The surface that this nanobody covered on the molybdenum cofactor biosynthesis protein MoaE, from the SAR202 cluster, was made of helices and adjoining loops, with tryptophans set among charged side chains. All structures and effects on binding described here came from computation, not experiment.

Target sequence: MGNPRIIITTEPLDTDSVTKLVKSTGNGSVVTFEGTTRDETNGRKVLRLEYEAYPEMAEKTFQQIFDEVWGRWELDNVAVAHRIGRLELGETSLLVAVAAPHRAEAFSITMYVVERIKEIVPIWKKEFFEDGSVWVGNAGSTPQNQTT

Starting nanobody: DVQLVESGGGLVNPGGSLRLSCAASGRSLSDLSTGWFRQAPGKEREFVVAIGYNDSTVDAVSLEGRFTISRDNAKNTVYLQINSLRPEDTAVYYCASRPFRRGLSLEDESYYDYWGQGTLVTVSS

Backbone model:
């Protein structure tokens, strides 16, 4: 059985349902982050995006991030949802929800989780550009200046 | 009330190892989260490593894993193992403890209620 606070799905993400996974009466704040798809990368118009994952490895890596949060903050009120497959522009690809006793910790933990996802979670994205070209990269990355 | 007493400090050569002890009285360390902090001359006190209520540990990334924390509940004592000592590790090392409080960072010294007096570690240059 997988962790119910880790969701990898082809269906549109539901912000309210993910946020509800972390709420408790012992926590006075909740932060929910949405990562949405943009219509432009490096001045080039993006027509559509696709996300791909190895689900078992992605779940394991999300769990590693949750274990890091527990080790540092002794908090388990964290949830993540990542959509895979084809997304239209402006759709939500990533949700992160964190509940904590106070707002400072809720924001700090949310930023930590988002940054760690970008660093280690094996979810890929493809950006399909108007000129017919395709860029492939890690879900949390953007094209950067190239060196050869 | 909780009292913490550090021991094991002293002069060591670079590259050496040292184990510090933090003995507690008044309350069981098994019911607390415990951390080590250090303050070098002229610098602000900084986080080193902590062990949480459930024996999970967290260390300062800048210290490159050279600092390990452990707990012996039978002796009500927490240990700090310092390996590959460098001159910049010269500091007063403090043991600190706090009740379990979810969401409060173990790295933030302001969340610790009980503090020891400190023990000096000097690494020769």
């Amino acid at each position: 059985m997988g962790n119910p606070r880790i969701i990898i799905t082809t269906e549109p993400l539901d912000t309210d349902s993910v946020t509800k996974l972390v709420k408790s009466t012992g926590n006075g704040s909740v932060v929910t982050f949405e990562g949405t798809t943009r219509d432009e990368t490096n001045g080039r118009k993006v027509l559509r995006l696709e996300y791909e994952a190895y689900p078992e490895m992605a779940e394991k890596t999300f769990q590693q991030i949750f274990d890091e949060v527990w080790g540092r903050w002794e908090l388990d009120n964290v949830a993540v949802a990542h959509r895979i497959g084809r997304l239209e522009l402006g759709e939500t690809s990533l949700l992160v929800a964190v509940a904590a006793p106070h707002r400072a910790e809720a924001f700090s933990i949310t930023m930590y989780v988002v940054e760690r996802i970008k660093e280690i979670v094996p979810i890929w994205k493809k950006e399909f550009f108007e000129d017919g070209s395709v860029w492939v990269g890690n879900a949390g990355s953007t094209p950067q200046n190239q060196t050869t | 009330d909780v009292q913490l007493v550090e021991s094991g400090g002293g002069l060591v050569n670079p590259g050496g190892s040292l184990r510090l002890s933090c003995a507690a009285s008044g309350r069981s360390l098994s019911d607390l989260s415990t951390g080590w902090f250090r303050q070098a001359p002229g610098k602000e006190r900084e986080f080193v490593v902590a062990i949480g209520y459930n024996d999970s540990t967290v260390d300062a990334v800048s210290l490159e894993g050279r600092f390990t924390i452990s707990r012996d509940n039978a002796k009500n004592t927490v240990y700090l193992q310092i390996n590959s000592l460098r001159p910049e590790d010269t500091a007063v090392y403090y043991c600190a403890s706090r009740p379990f409080r979810r969401g409060l960072s173990l790295e933030d010294e302001s969340y610790y209620d009980y503090w020891g007096q400190g023990t000096l570690v000097t690494v020769s240059s």

Residues were numbered sequentially along each chain, not by an antibody scheme. Each variant was compared with the parent sequence, meaning the best design up to that point.

## Variant 1: S105D

S105D in CDR3 gave a predicted gain in affinity. The starting nanobody had no reliable binding pose, whereas D105 lay against target R72 and W73 and formed a salt bridge with R72. That charge pairing probably anchored the loop, and the replacement was kept.

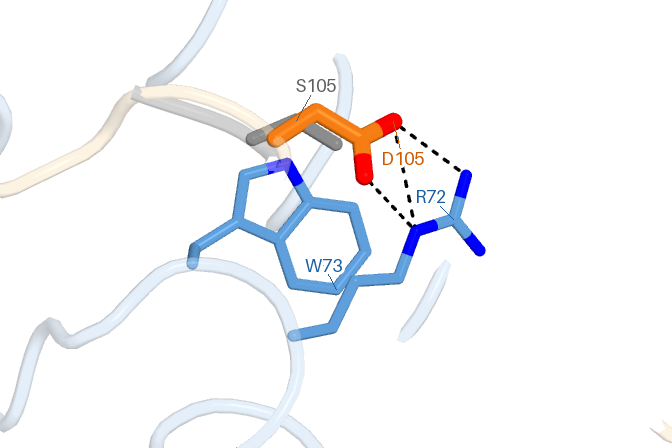
S105D beside target R72 and W73, with the old side chain gray, the new one orange and target residues blue. Dashes in these pictures mark polar contacts in a single prediction; some don't hold up in repeat predictions, and the text doesn't count them.

## Variant 2: L104F

With L104F, also in CDR3, predicted affinity was higher. The leucine had rested on target E105, while the phenylalanine met P101 and H102 in a target loop. Proline and histidine rings plausibly suited an aromatic side chain better than a carboxylate suited leucine. F104 joined the parent sequence.

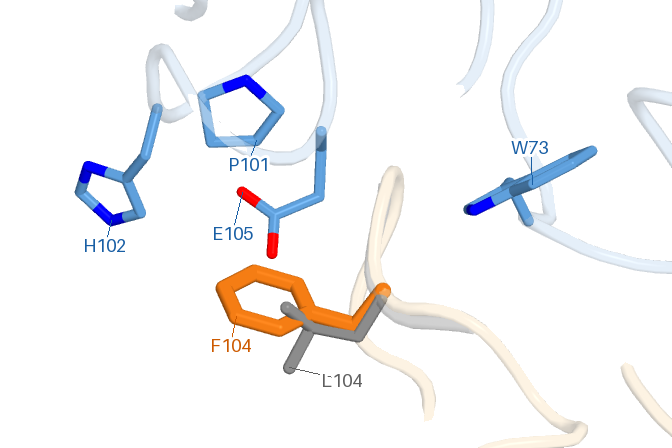
L104F with target W73, P101, H102 and E105.

## Variant 3: F104Y

F104Y left predicted affinity essentially unchanged. The tyrosine gave up the packing on target P101 and H102 and only grazed R72, W73 and E105, so the contacts did not explain why it did as well. F104 stayed.

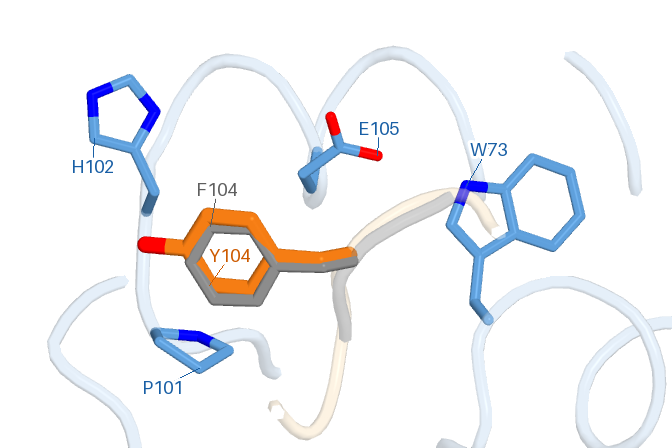
F104Y with target W73, P101, H102 and E105.

## Variant 4: G103W, F104M, D105F

Together, the CDR3 replacements G103W, F104M and D105F caused a large predicted loss. In the parent sequence, G103 made a backbone hydrogen bond with target W73, F104 lay on P101 and H102, and D105 paired with R72. The variant had no dependable pose and was dropped, with no single replacement separable as the cause.

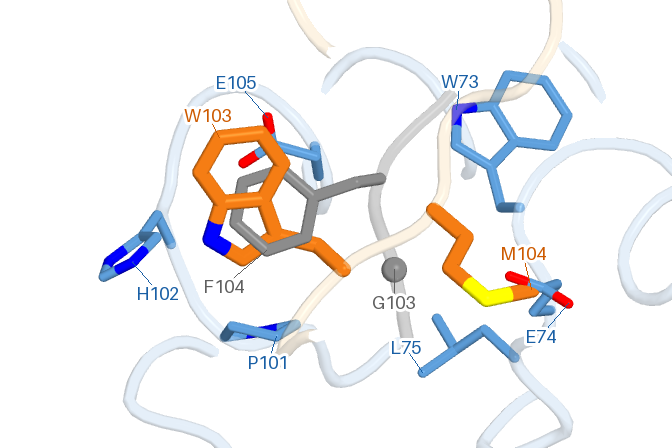
G103W and F104M laid onto the earlier design's pose, near target W73, E74, P101 and H102.

## Variant 5: D105E

D105E was expected to reduce affinity sharply. Glutamate preserved the charge that had paired with target R72, yet no credible pose emerged. Its extra methylene may have upset the spacing between CDR3 and the target helix. D105 was retained.

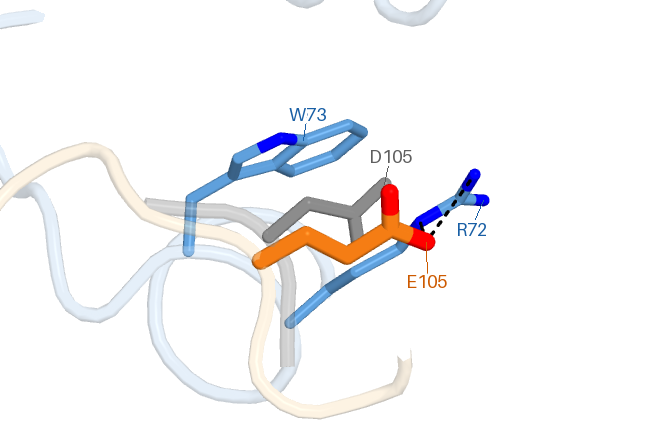
D105E with target R72 and W73.

## Variant 6: F100H

Predicted affinity was about the same after F100H in CDR3. Both rings merely brushed target E74, which suggested that ring polarity mattered little here. The parent sequence kept F100.

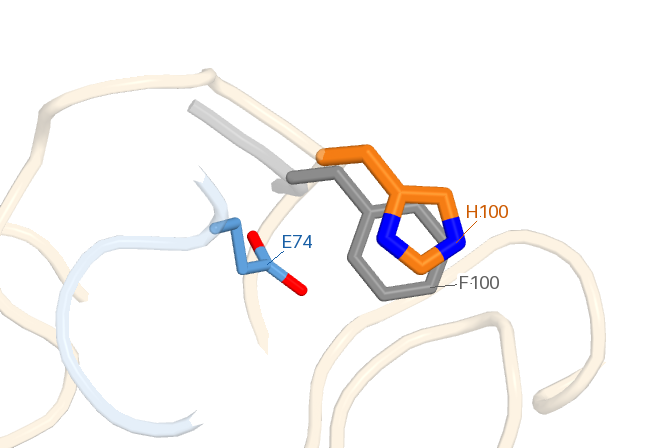
F100H with target E74.

## Variant 7: S56I, D105F, L106R

Combining S56I in CDR2 with D105F and L106R in CDR3 made predicted affinity much lower. Binder S56 had skimmed target W70 and G71, while L106 had packed against R72 and E74 and bonded to R72 backbone to backbone. The variant could not be placed reliably and was discarded. Removing the D105 salt bridge and adding positive charge near R72 were plausible causes, though neither was isolated.

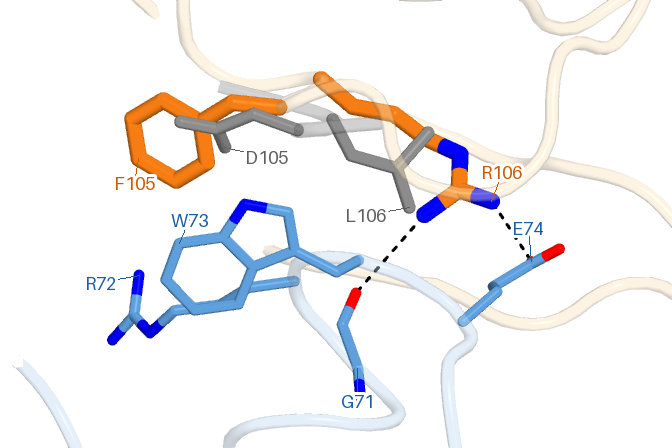
L106R and D105F with target G71, R72, W73 and E74.

## Variant 8: Y53W

Y53W in CDR2 brought a steep predicted loss. The tyrosine had leaned on target W70 and made a backbone hydrogen bond to E74. With tryptophan no clear pose remained, perhaps because the larger indole did not fit. Y53 stayed in place.

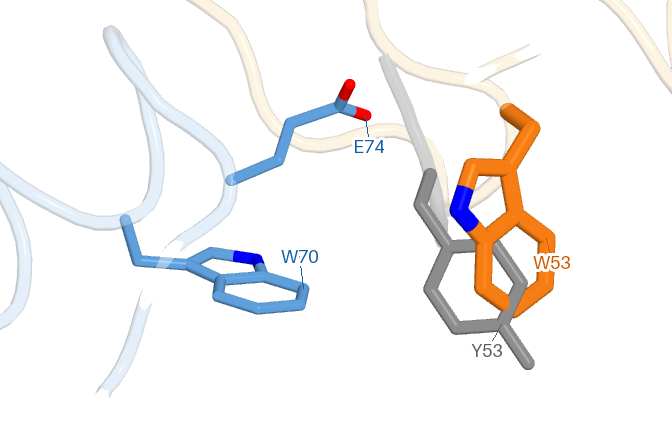
Y53W laid onto the earlier design's pose, with target W70 and E74.

## Variant 9: V58W

V58W in CDR2 was expected to enhance affinity. Valine had covered target G71 and R72, and tryptophan extended that contact to E68. Its broad ring probably suited the helix surface left open by the glycine. Binder F104 also gained a backbone hydrogen bond with target W73. W58 was carried forward.

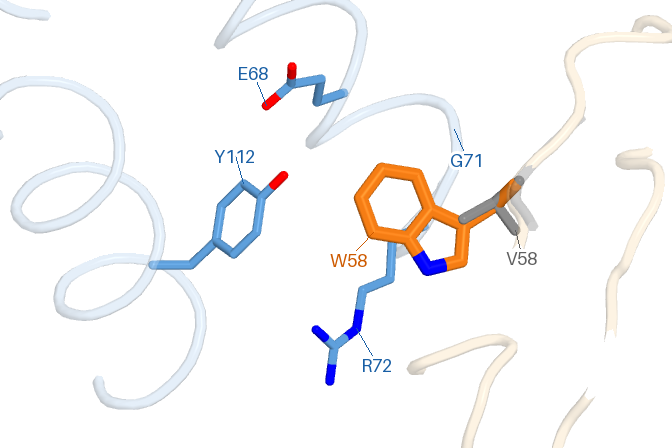
V58W with target E68, G71, R72 and Y112.

## Variant 10: D105Y

Predicted affinity decreased greatly with D105Y. Tyrosine could not reproduce the salt bridge to target R72, and no convincing pose was found. Lost charge and added bulk may both have contributed, and the aspartate remained.

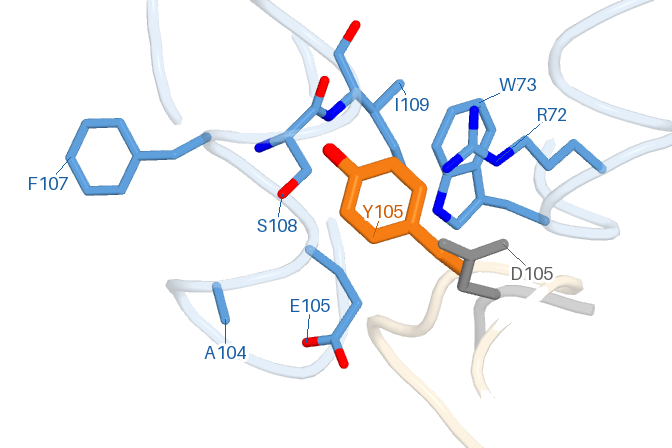
D105Y laid onto the earlier design's pose, near target R72, W73, E105 and I109.

## Variant 11: G103H

G103H lowered predicted affinity substantially. The glycine had bonded backbone to backbone with target W73, whereas the histidine variant lacked a trustworthy pose. So close an approach may have left no room for a side chain. G103 was kept.

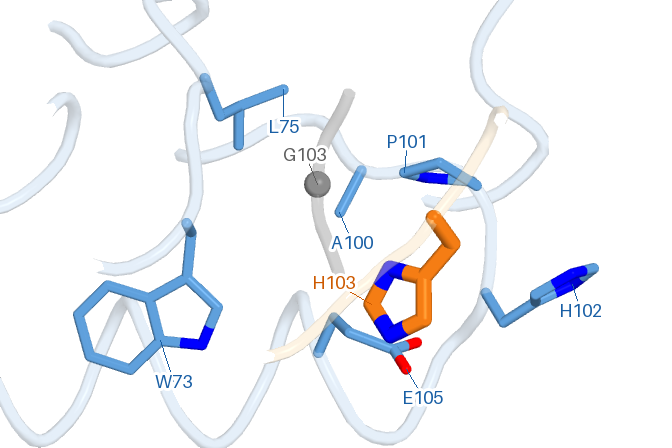
G103H laid onto the earlier design's pose, near target W73, L75, P101 and H102.

## Variant 12: D105E

D105E, now in the parent sequence carrying W58, again produced a large predicted loss. This time the glutamate kept the packing on target R72 and W73 and the salt bridge. However, binder L106 and E107 stopped packing on R72, and E107 lost its own salt bridge to it. The longer side chain apparently held its partner at its neighbours' expense, and it was not adopted.

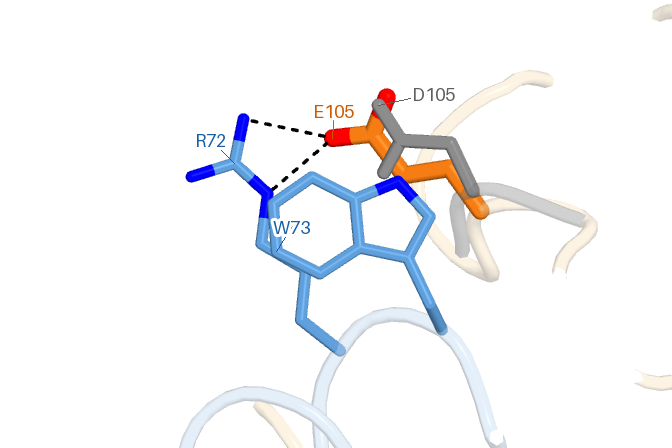
D105E with target R72 and W73.

## Variant 13: Y53I

Predicted affinity increased with Y53I. The backbone hydrogen bond to target E74, by then the tyrosine's only steady contact, persisted, and binder S56 gained a hydrogen bond to target W70. The smaller residue may have let CDR2 settle, consistent with the loss seen for tryptophan. I53 was kept, although binder R102 lost a salt bridge with target D76 and F104 lost its backbone bond with W73.

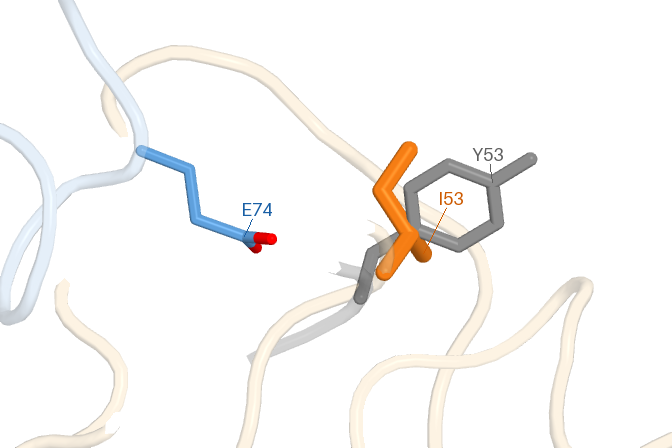
Y53I with target E74.

## Variant 14: D55G

D55G in CDR2 made no appreciable difference to predicted affinity. Neither residue contacted the target consistently, and new packing of binder R102 on target G26 brought no evident benefit. D55 stayed.

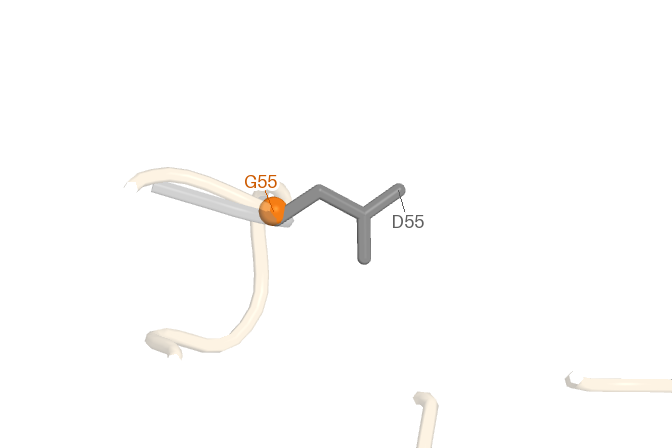
D55G, with no target residue close enough to be drawn.

## Variant 15: T57I, F100L, Y111N

T57I in CDR2, with F100L and Y111N in CDR3, yielded a predicted gain. Position 57 lost a faint contact with target G71, and position 111 lost its hydrogen bond to target E105. F100 had by then packed on target W70 and E74, but leucine met only E74. Meanwhile binder R102 moved from target L75 onto W70 and E74. That rearrangement may have helped, but no replacement could be credited individually. All three were kept.

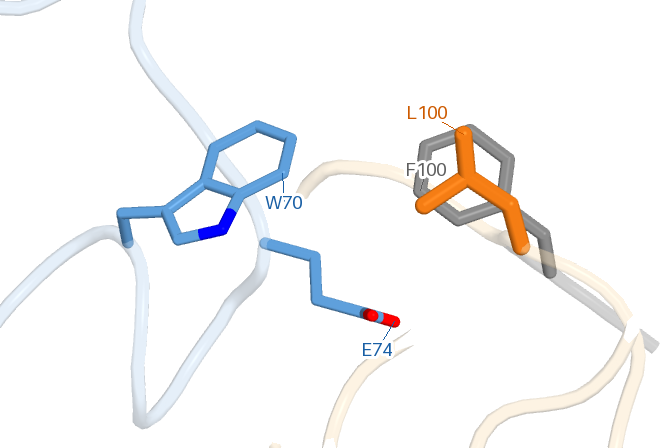
F100L with target W70 and E74.

## The resulting design

The best design overall carried Y53I, T57I, V58W, F100L, L104F, S105D and Y111N. Its predicted affinity was far higher than the starting nanobody's, and its interface was modelled with confidence.

Final nanobody: DVQLVESGGGLVNPGGSLRLSCAASGRSLSDLSTGWFRQAPGKEREFVVAIGINDSIWDAVSLEGRFTISRDNAKNTVYLQINSLRPEDTAVYYCASRPLRRGFDLEDESNYDYWGQGTLVTVSS

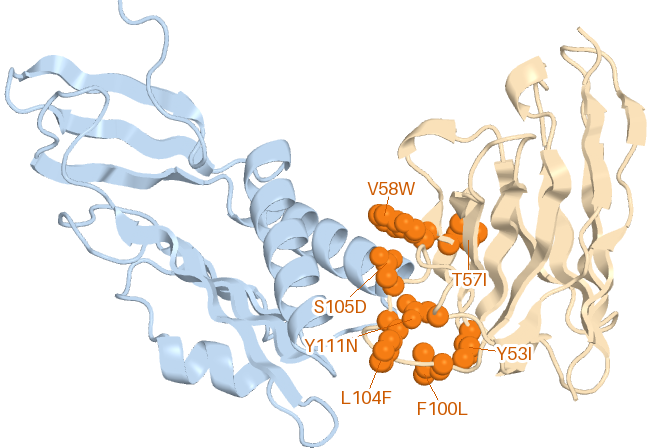
The whole final complex, with the target pale blue, the binder pale orange and side chains that differ from the start as orange spheres.

## What the target wanted

The predictions favored a binder centred on target W70 through E74. Target R72 paired with acidic D105 and E107, with aspartate specifically preferred at 105. Binder G103 and L106 held the backbones of target W73 and R72. Target E74 took a salt bridge from R98, hydrogen bonds from S33 and through the backbone at I53, and packing from L100, R102 and L106. Target W70 engaged the small polar residues N54 and S56.

Aromatic side chains were favored at binder 58, where tryptophan spanned target E68, G71, R72 and Y112, and at 104, where phenylalanine met P101 and H102 and tyrosine did about as well. Position 53 did best with the more compact isoleucine, while 55 and 100 tolerated change. The predictions argued against tryptophan at 53, a bulky residue in place of G103, and either glutamate or an aromatic ring in place of D105.